# Side-chain swaps in a minibinder against a spore coat protein

The target is a spore coat protein from a Syntrophomonadaceae bacterium, possibly a single domain of it.

Target sequence: MKKLTPAEMLQLRELIQMEANALAMARVTHHVIQDPEFKSLSDAGIKAMENRVREMQMFINDHDLIPRGVQ

Starting binder: DISEVKAYIKKFKKFVEKQNAAKAKAKERLKDGDYAEFFKKLFGDLDEFRLAYAKALKAFLRKKYGDDDDDEDELEEALDELDEIEEELEE

Every structure and outcome here is a computer prediction, and none was measured.

## 1. What comes of changing the binder's glutamate 4 to glutamine, lysine 25 to glycine, glycine 33 to aspartate and leucine 57 to threonine?

Binder Glu4 and Leu57 rest against target Phe38, Lys25 forms a salt bridge with target Glu14, and Gly33 grazes target Glu8. The variant ranks far lower than its parent, the best design so far, which here is the start. No reliable complex emerges. Lost charge pairing or a glycine-weakened helix could contribute, but the swaps cannot be separated.

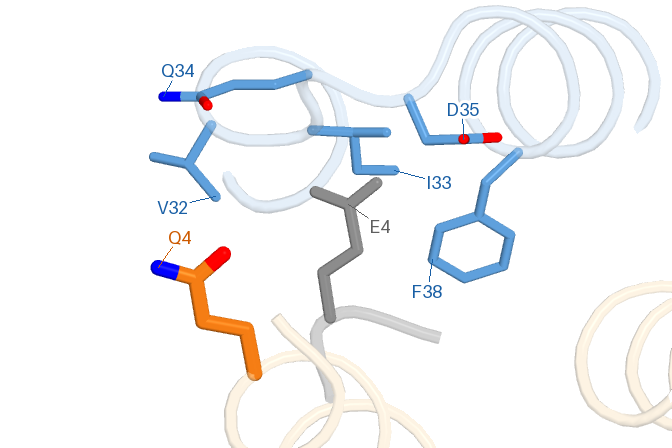
Glutamate 4 to glutamine near target Val32, Ile33 and Phe38, with the old side chain gray, the new one orange and target residues blue. Throughout, dashed lines are the polar contacts of just the one model drawn; the description keeps to bonds found in a majority of the models.

## 2. How does lysine 64 to tyrosine fare?

Binder Lys64 pairs with target Asp35. The swap brings a large predicted loss, leaving the binder's placement uncertain. Tyrosine cannot supply the positive charge that this acidic patch seems to favor.

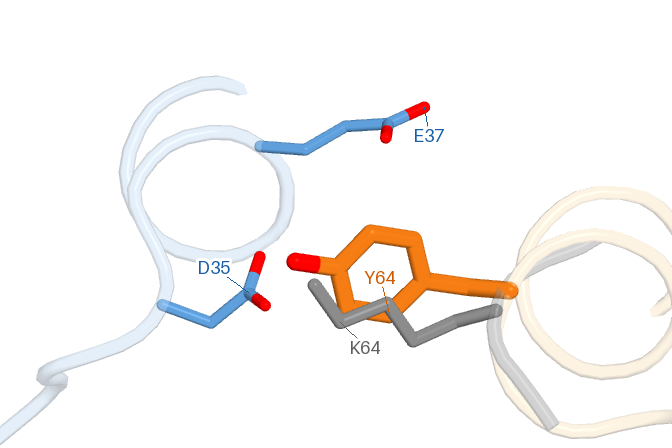
Lysine 64 to tyrosine, overlaid on the parent's pose, with target Asp35 and Glu37.

## 3. What does tyrosine 35 to histidine do?

In the binder's loop, Tyr35 hydrogen-bonds to the backbone of target Lys2 and nestles among target Lys2, Leu4, Glu8, Phe59 and His63. Predicted affinity rises, and this variant becomes the parent. His35 keeps those contacts and adds a hydrogen bond to the backbone of target Lys3. A smaller polar ring may fit this stretch of exposed backbone better.

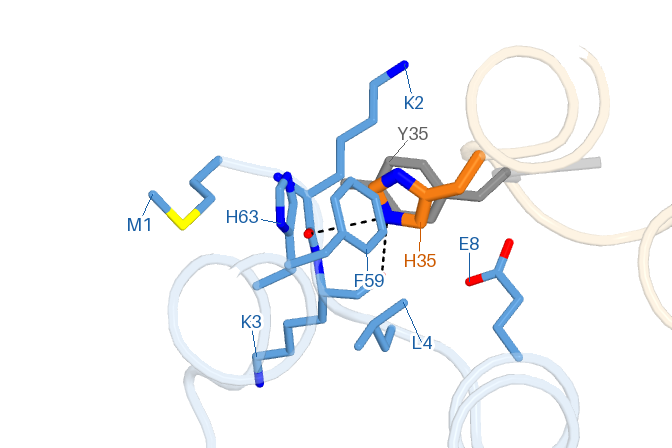
Tyrosine 35 to histidine among target Lys2, Lys3, Leu4 and Glu8.

## 4. What follows from leucine 42 to threonine?

Binder Leu42, on the second helix, lies against target Arg52 and Met56, and its backbone hydrogen-bonds to Arg52. The modelled interface deteriorates sharply. Thr42 makes no lasting contact, probably because its short side chain cannot span the gap.

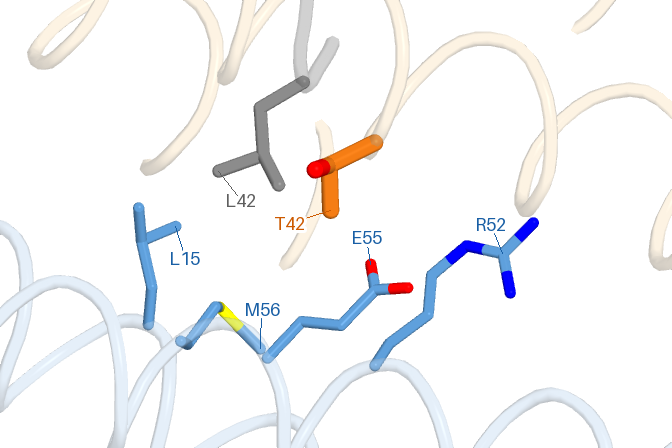
Leucine 42 to threonine, facing target Arg52 and Met56.

## 5. What about tyrosine 8 to alanine, alanine 26 to arginine, phenylalanine 38 to glutamate and phenylalanine 39 to aspartate?

Binder Tyr8 covers target Thr29, Phe38 and Ser42, and Ala26 meets target Gln11. The binder's Phe38 touches target Phe59, and its Phe39 touches target Glu8 and Leu12. Predicted affinity falls steeply, with no dependable pose. Removing so much aromatic surface while putting acids near target Glu8 is a plausible cause.

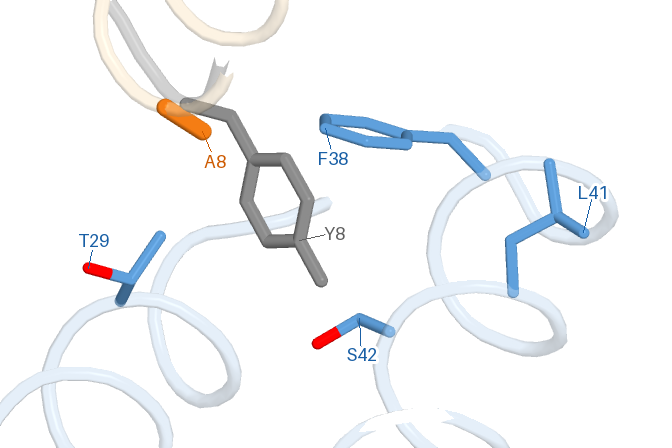
Tyrosine 8 to alanine, overlaid on the parent's pose, with target Thr29, Phe38, Leu41 and Ser42.

## 6. How does phenylalanine 49 to leucine compare?

Binder Phe49 sits against target Ala48. This variant ranks lower. Leu49 contacts target Arg52 instead, perhaps giving up the ring's packing without offering anything to the arginine's charge.

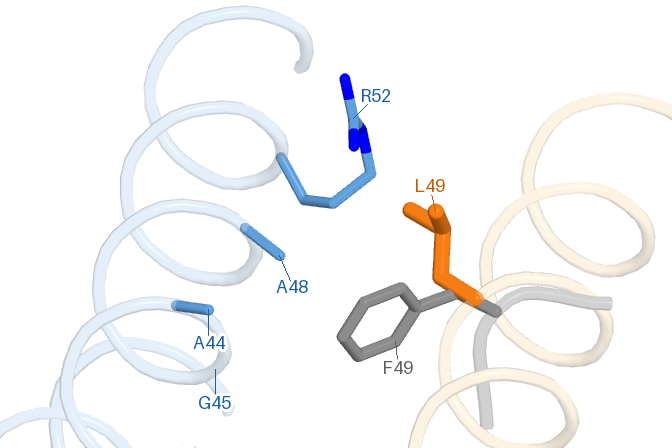
Phenylalanine 49 to leucine near target Ala48 and Arg52.

## 7. What happens with lysine 11 to threonine, phenylalanine 38 to leucine, leucine 46 to tyrosine and phenylalanine 60 to methionine?

Binder Lys11 hydrogen-bonds to target Thr29, Phe38 meets target Phe59, and Leu46 meets target Arg52. Binder Phe60 spreads over target Asp35, Glu37, Phe38 and Leu41. The result is a large predicted loss. Leu38 holds its contact and Tyr46 adds a hydrogen bond to target Glu19, but Thr11 loses touch and Met60 keeps only target Glu37 and Phe38. Thinner coverage at this end may outweigh the new bond.

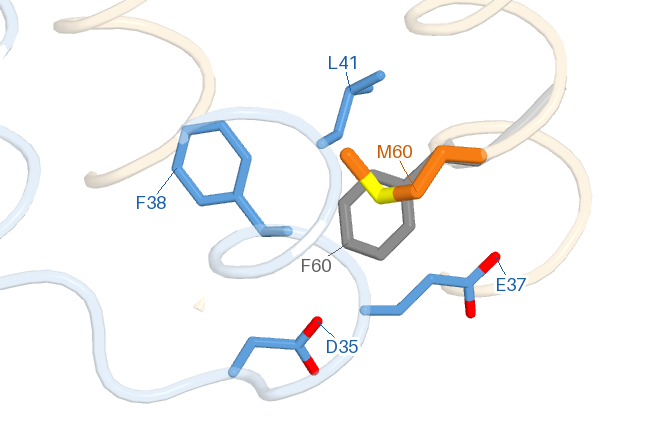
Phenylalanine 60 to methionine beside target Asp35, Glu37, Phe38 and Leu41.

## 8. What is the effect of histidine 35 to leucine?

Binder His35 hydrogen-bonds to the backbone of target Lys2 and Lys3 and packs among their neighbors. The swap is expected to reduce affinity. Leu35 still touches target Leu4, Glu8 and Phe59, but its side chain cannot hydrogen-bond, which suggests that packing alone serves this site less well.

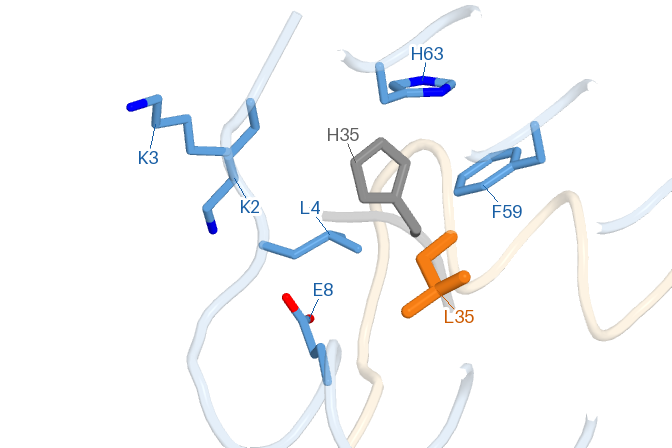
Histidine 35 to leucine with target Lys2, Lys3, Leu4, Glu8 and Phe59.

## 9. Where do lysine 11 to asparagine, phenylalanine 15 to tryptophan, leucine 42 to tryptophan and phenylalanine 43 to leucine lead?

In the parent, Lys11 bonds to target Thr29, Phe15 touches target Ala22, Leu42 lies on target Arg52 and Met56, and Phe43 meets target Leu15. The ranking hardly moves, so the parent stays. Trp15 and Leu43 keep the old partners, and Trp42 extends to target Glu19 and Glu55. That broader packing may offset Asn11's faint contact and the lost salt bridge between binder Arg29 and target Glu14.

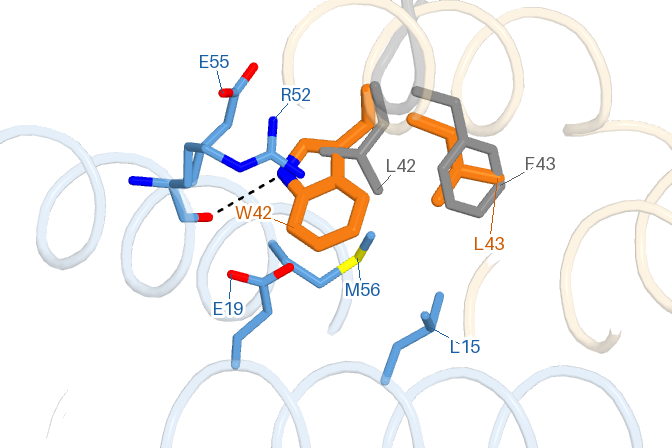
Leucine 42 to tryptophan and phenylalanine 43 to leucine, with target Leu15, Glu19, Arg52, Glu55 and Met56.

## 10. How do leucine 42 to methionine, phenylalanine 49 to lysine and leucine 57 to phenylalanine fare together?

Binder Leu42 contacts target Arg52 and Met56, Phe49 contacts target Ala48, and Leu57 only brushes target Phe38 and Leu41. The variant ranks much lower. Phe57 packs more closely, but Met42 retains only target Met56, and Lys49 brings a positive charge near target Arg52. Repulsion there is a likely contributor.

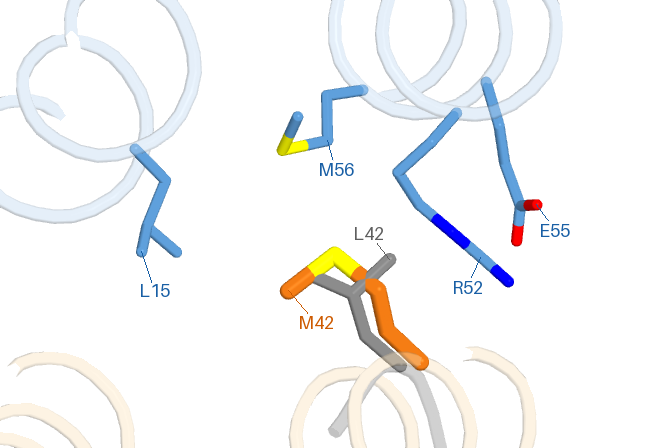
Leucine 42 to methionine near target Arg52 and Met56.

## 11. What comes of lysine 11 to asparagine, glutamine 19 to alanine, histidine 35 to asparagine and phenylalanine 49 to aspartate?

Binder Lys11 hydrogen-bonds to target Thr29, Gln19 to target Glu19, and His35 to the backbone of target Lys2 and Lys3. Binder Phe49 rests on target Ala48. Predicted affinity is about level, and the swaps are not kept. Asp49 forms a salt bridge with target Arg52, Ala19 touches target Met18, and Asn35 bonds to target Lys3 and Glu8. These contacts may balance Asn11's detachment and the reduced packing at binder position 35.

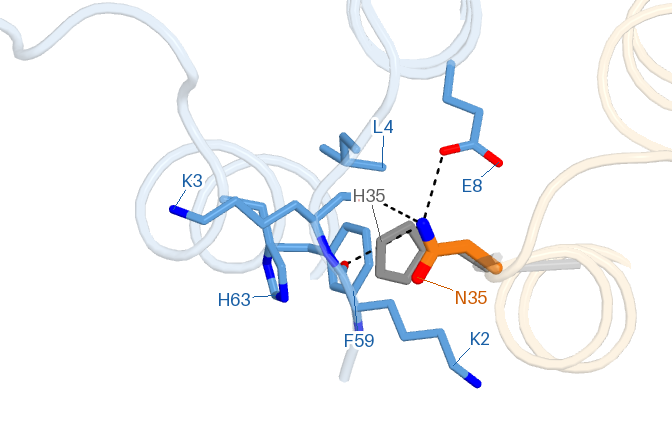
Histidine 35 to asparagine with target Lys2, Lys3 and Glu8.

## 12. What about glutamine 19 to valine, alanine 22 to glutamine and phenylalanine 49 to aspartate?

Binder Gln19 bonds to target Glu19, Ala22 touches target Met18, and Phe49 touches target Ala48. The modelled interface improves, making this the new parent. Val19 takes up packing on target Met18, while Gln22 lies on target Leu15 and hydrogen-bonds to target Gln11 and Glu14. Asp49 again pairs with target Arg52. Each side chain suits its neighbors chemically, but none can be credited alone.

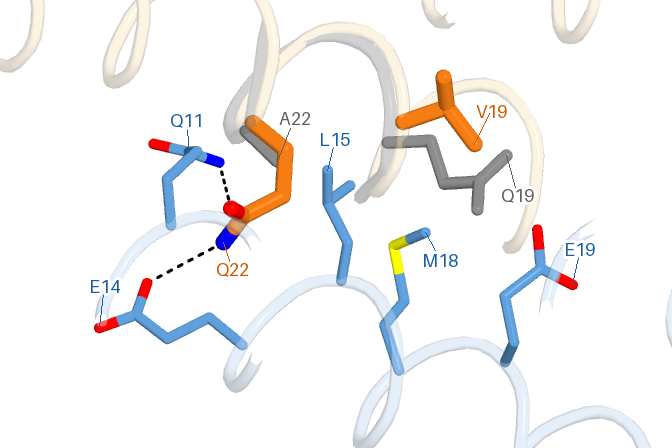
Alanine 22 to glutamine and glutamine 19 to valine, with target Gln11, Glu14, Leu15 and Met18.

## 13. What does glycine 33 to histidine do?

Gly33, in the binder's loop, makes only glancing contact with target Glu8. The swap gives a predicted loss. His33 hydrogen-bonds to target Thr5 and packs against target Glu8, though binder Gln22 loses its bond to target Glu14. The contacts offer no clear explanation; the loop may prefer glycine's backbone freedom.

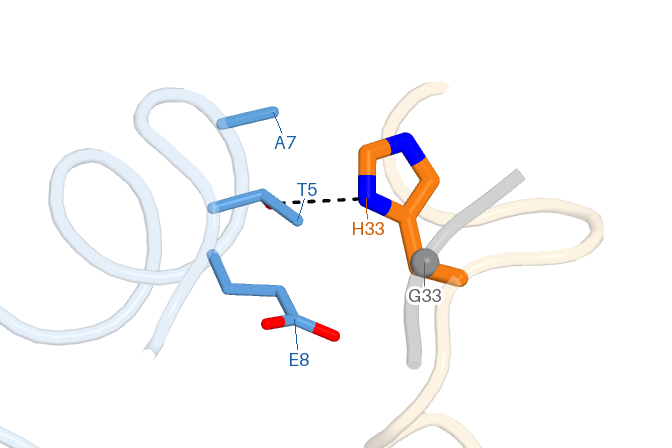
Glycine 33 to histidine beside target Thr5, Ala7 and Glu8.

## 14. What follows from glutamate 4 to leucine, lysine 18 to serine and leucine 46 to methionine?

Binder Glu4 leans on target Phe38, Lys18 on target Met18, and Leu46 on target Arg52. The variant ranks about even with the parent and is set aside. Leu4 also reaches target Val32 and Ile33, while Ser18 and Met46 keep the same partners. The extra hydrophobic contact either adds little or is offset by the other swaps.

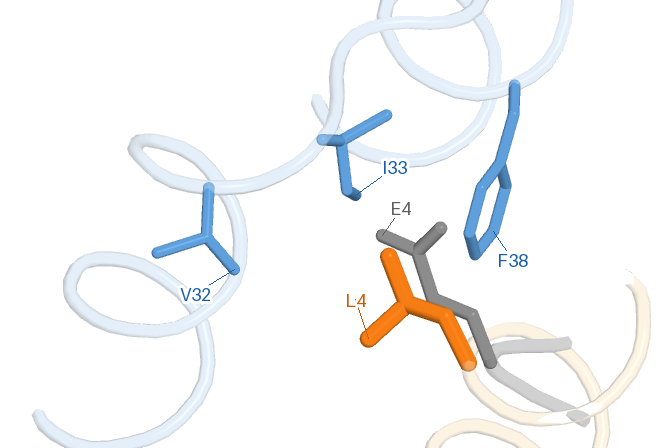
Glutamate 4 to leucine with target Val32, Ile33 and Phe38.

## 15. How does tyrosine 53 to leucine compare?

Binder Tyr53 lies over target Leu41 and Gly45 and hydrogen-bonds to the backbone of Leu41. Predicted affinity is essentially unchanged, and tyrosine stays. Leu53 keeps only the packing on target Leu41, so the hydroxyl's bond appears dispensable.

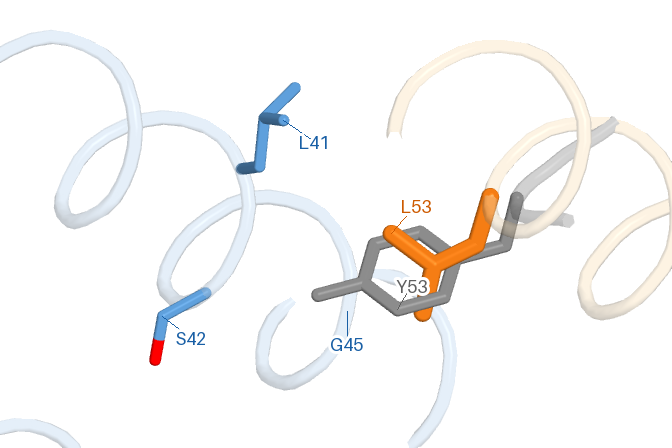
Tyrosine 53 to leucine with target Leu41, Ser42 and Gly45.

## 16. What is the effect of alanine 56 to glycine?

Ala56, on the binder's second helix, just brushes target Leu41. The modelled interface deteriorates. Gly56 is equally remote, but farther off, binder Lys11 loses its bond to target Thr29 and Glu4 leaves target Phe38. Glycine tends to destabilize helices, so the effect may be indirect.

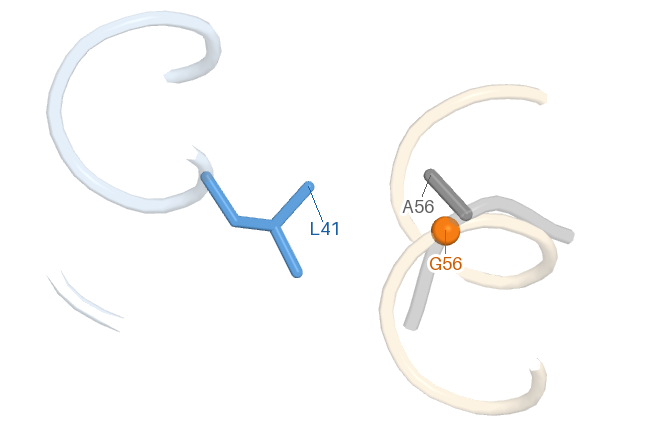
Alanine 56 to glycine near target Leu41.

## 17. What happens with glutamate 4 to aspartate, arginine 29 to leucine and histidine 35 to phenylalanine?

Binder Glu4 touches target Phe38. Binder Arg29 packs against target Ala7 and Leu10, hydrogen-bonds to target Gln11 and pairs with target Glu14, while His35 bonds to target Lys2 and Glu8. Together the swaps are expected to reduce affinity greatly. Asp4 scarcely reaches the target, Leu29 only packs on target Ala7 and Gln11, and Phe35 only on target Leu4 and Glu8. Stripping out polar bonds probably costs most.

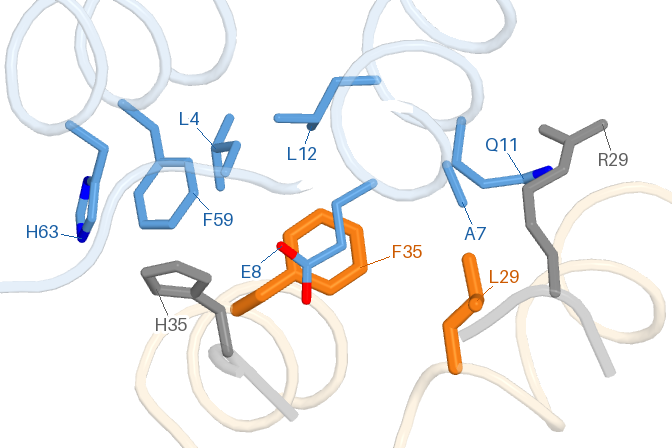
Histidine 35 to phenylalanine and arginine 29 to leucine, with target Leu4, Ala7, Glu8 and Gln11.

## 18. How does aspartate 34 to tryptophan fare?

Binder Asp34 forms a salt bridge with target Lys2, and its backbone bonds to target Glu8. There is no clear predicted gain or loss, so aspartate remains. Trp34 keeps the backbone bond and spreads over target Lys2, Lys3 and Thr5, apparently trading charge pairing for packing of similar value.

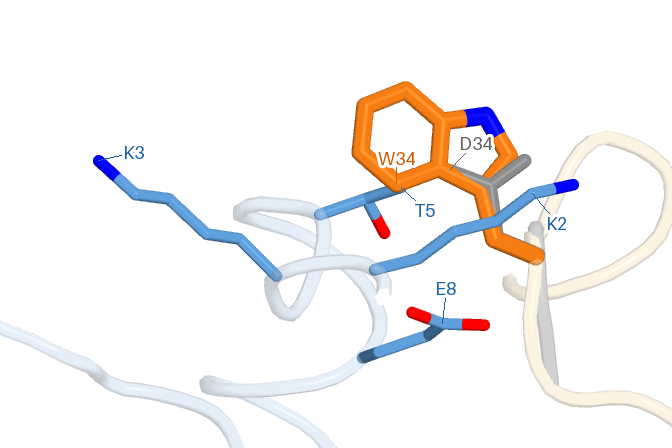
Aspartate 34 to tryptophan with target Lys2, Lys3, Thr5 and Glu8.

## 19. Where do lysine 11 to glutamine, phenylalanine 38 to lysine, tyrosine 53 to isoleucine and phenylalanine 60 to tyrosine lead?

Binder Lys11 bonds to target Thr29, Phe38 meets target Phe59, and Tyr53 covers target Leu41 and Gly45. Binder Phe60 spans target Asp35, Glu37, Phe38 and Leu41. This variant ranks higher, and all its swaps are kept. Gln11 preserves the hydrogen bond and adds target Met25, Lys38 lies along target Phe59 and His63, and Ile53 retains the packing. Tyr60 gives up target Leu41 but hydrogen-bonds to target Asp35. Adding contacts while keeping most old ones may explain the predicted gain, though no swap is isolated.

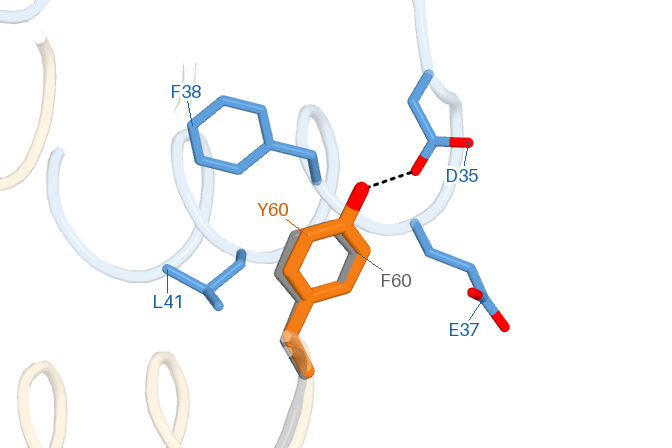
Phenylalanine 60 to tyrosine with target Asp35, Glu37, Phe38 and Leu41.

## What does this target want from a binder?

The best design combines the swaps of variants 3, 12 and 19. It ranks far higher than the start, and its interface is predicted with confidence.

Final binder: DISEVKAYIKQFKKFVEKVNAQKAKAKERLKDGDHAEKFKKLFGDLDEDRLAIAKALKAYLRKKYGDDDDDEDELEEALDELDEIEEELEE

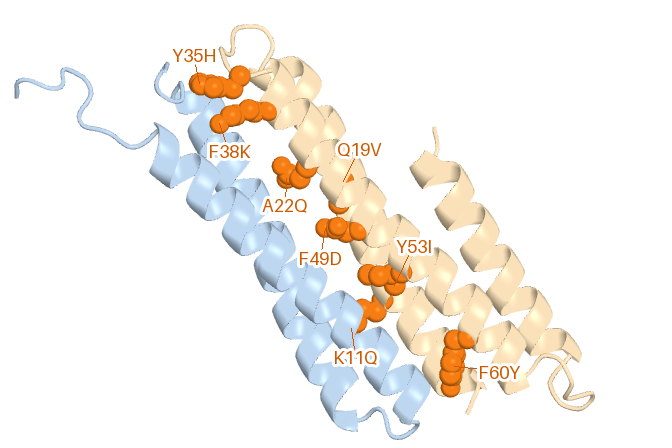
The final complex, with the target pale blue, the binder pale orange and the side chains that differ from the start as orange spheres.

The single swaps give the clearest guidance. At binder position 35, the predictions favor histidine, which both packs and hydrogen-bonds to the backbone near the target's N-terminus. They favor lysine at 64, opposite target Asp35, and a large hydrophobic side chain such as leucine at 42, against target Met56. Binder positions 34 and 53 appear more tolerant.

The grouped swaps suggest the rest. The best-ranked design lays Tyr8, Phe15, Val19, Phe39, Phe43 and Ile53 along the target's helices, covering nonpolar residues such as target Leu12, Leu15, Met18, Phe38 and Leu41. Around them, it matches polar groups. Binder Gln22, Lys25 and Arg29 engage target Glu14, Asp49 pairs with target Arg52, Gln11 bonds to target Thr29, and Tyr60 bonds to target Asp35.

The predictions disfavor a purely hydrophobic side chain at binder position 35, a short one at 42, leucine at 49, tyrosine at 64, glycine at helical position 56 and histidine in place of the loop's Gly33. Less certainly, they argue against a positive charge facing target Arg52 and against trading several of the binder's aromatic residues at once for small or acidic ones.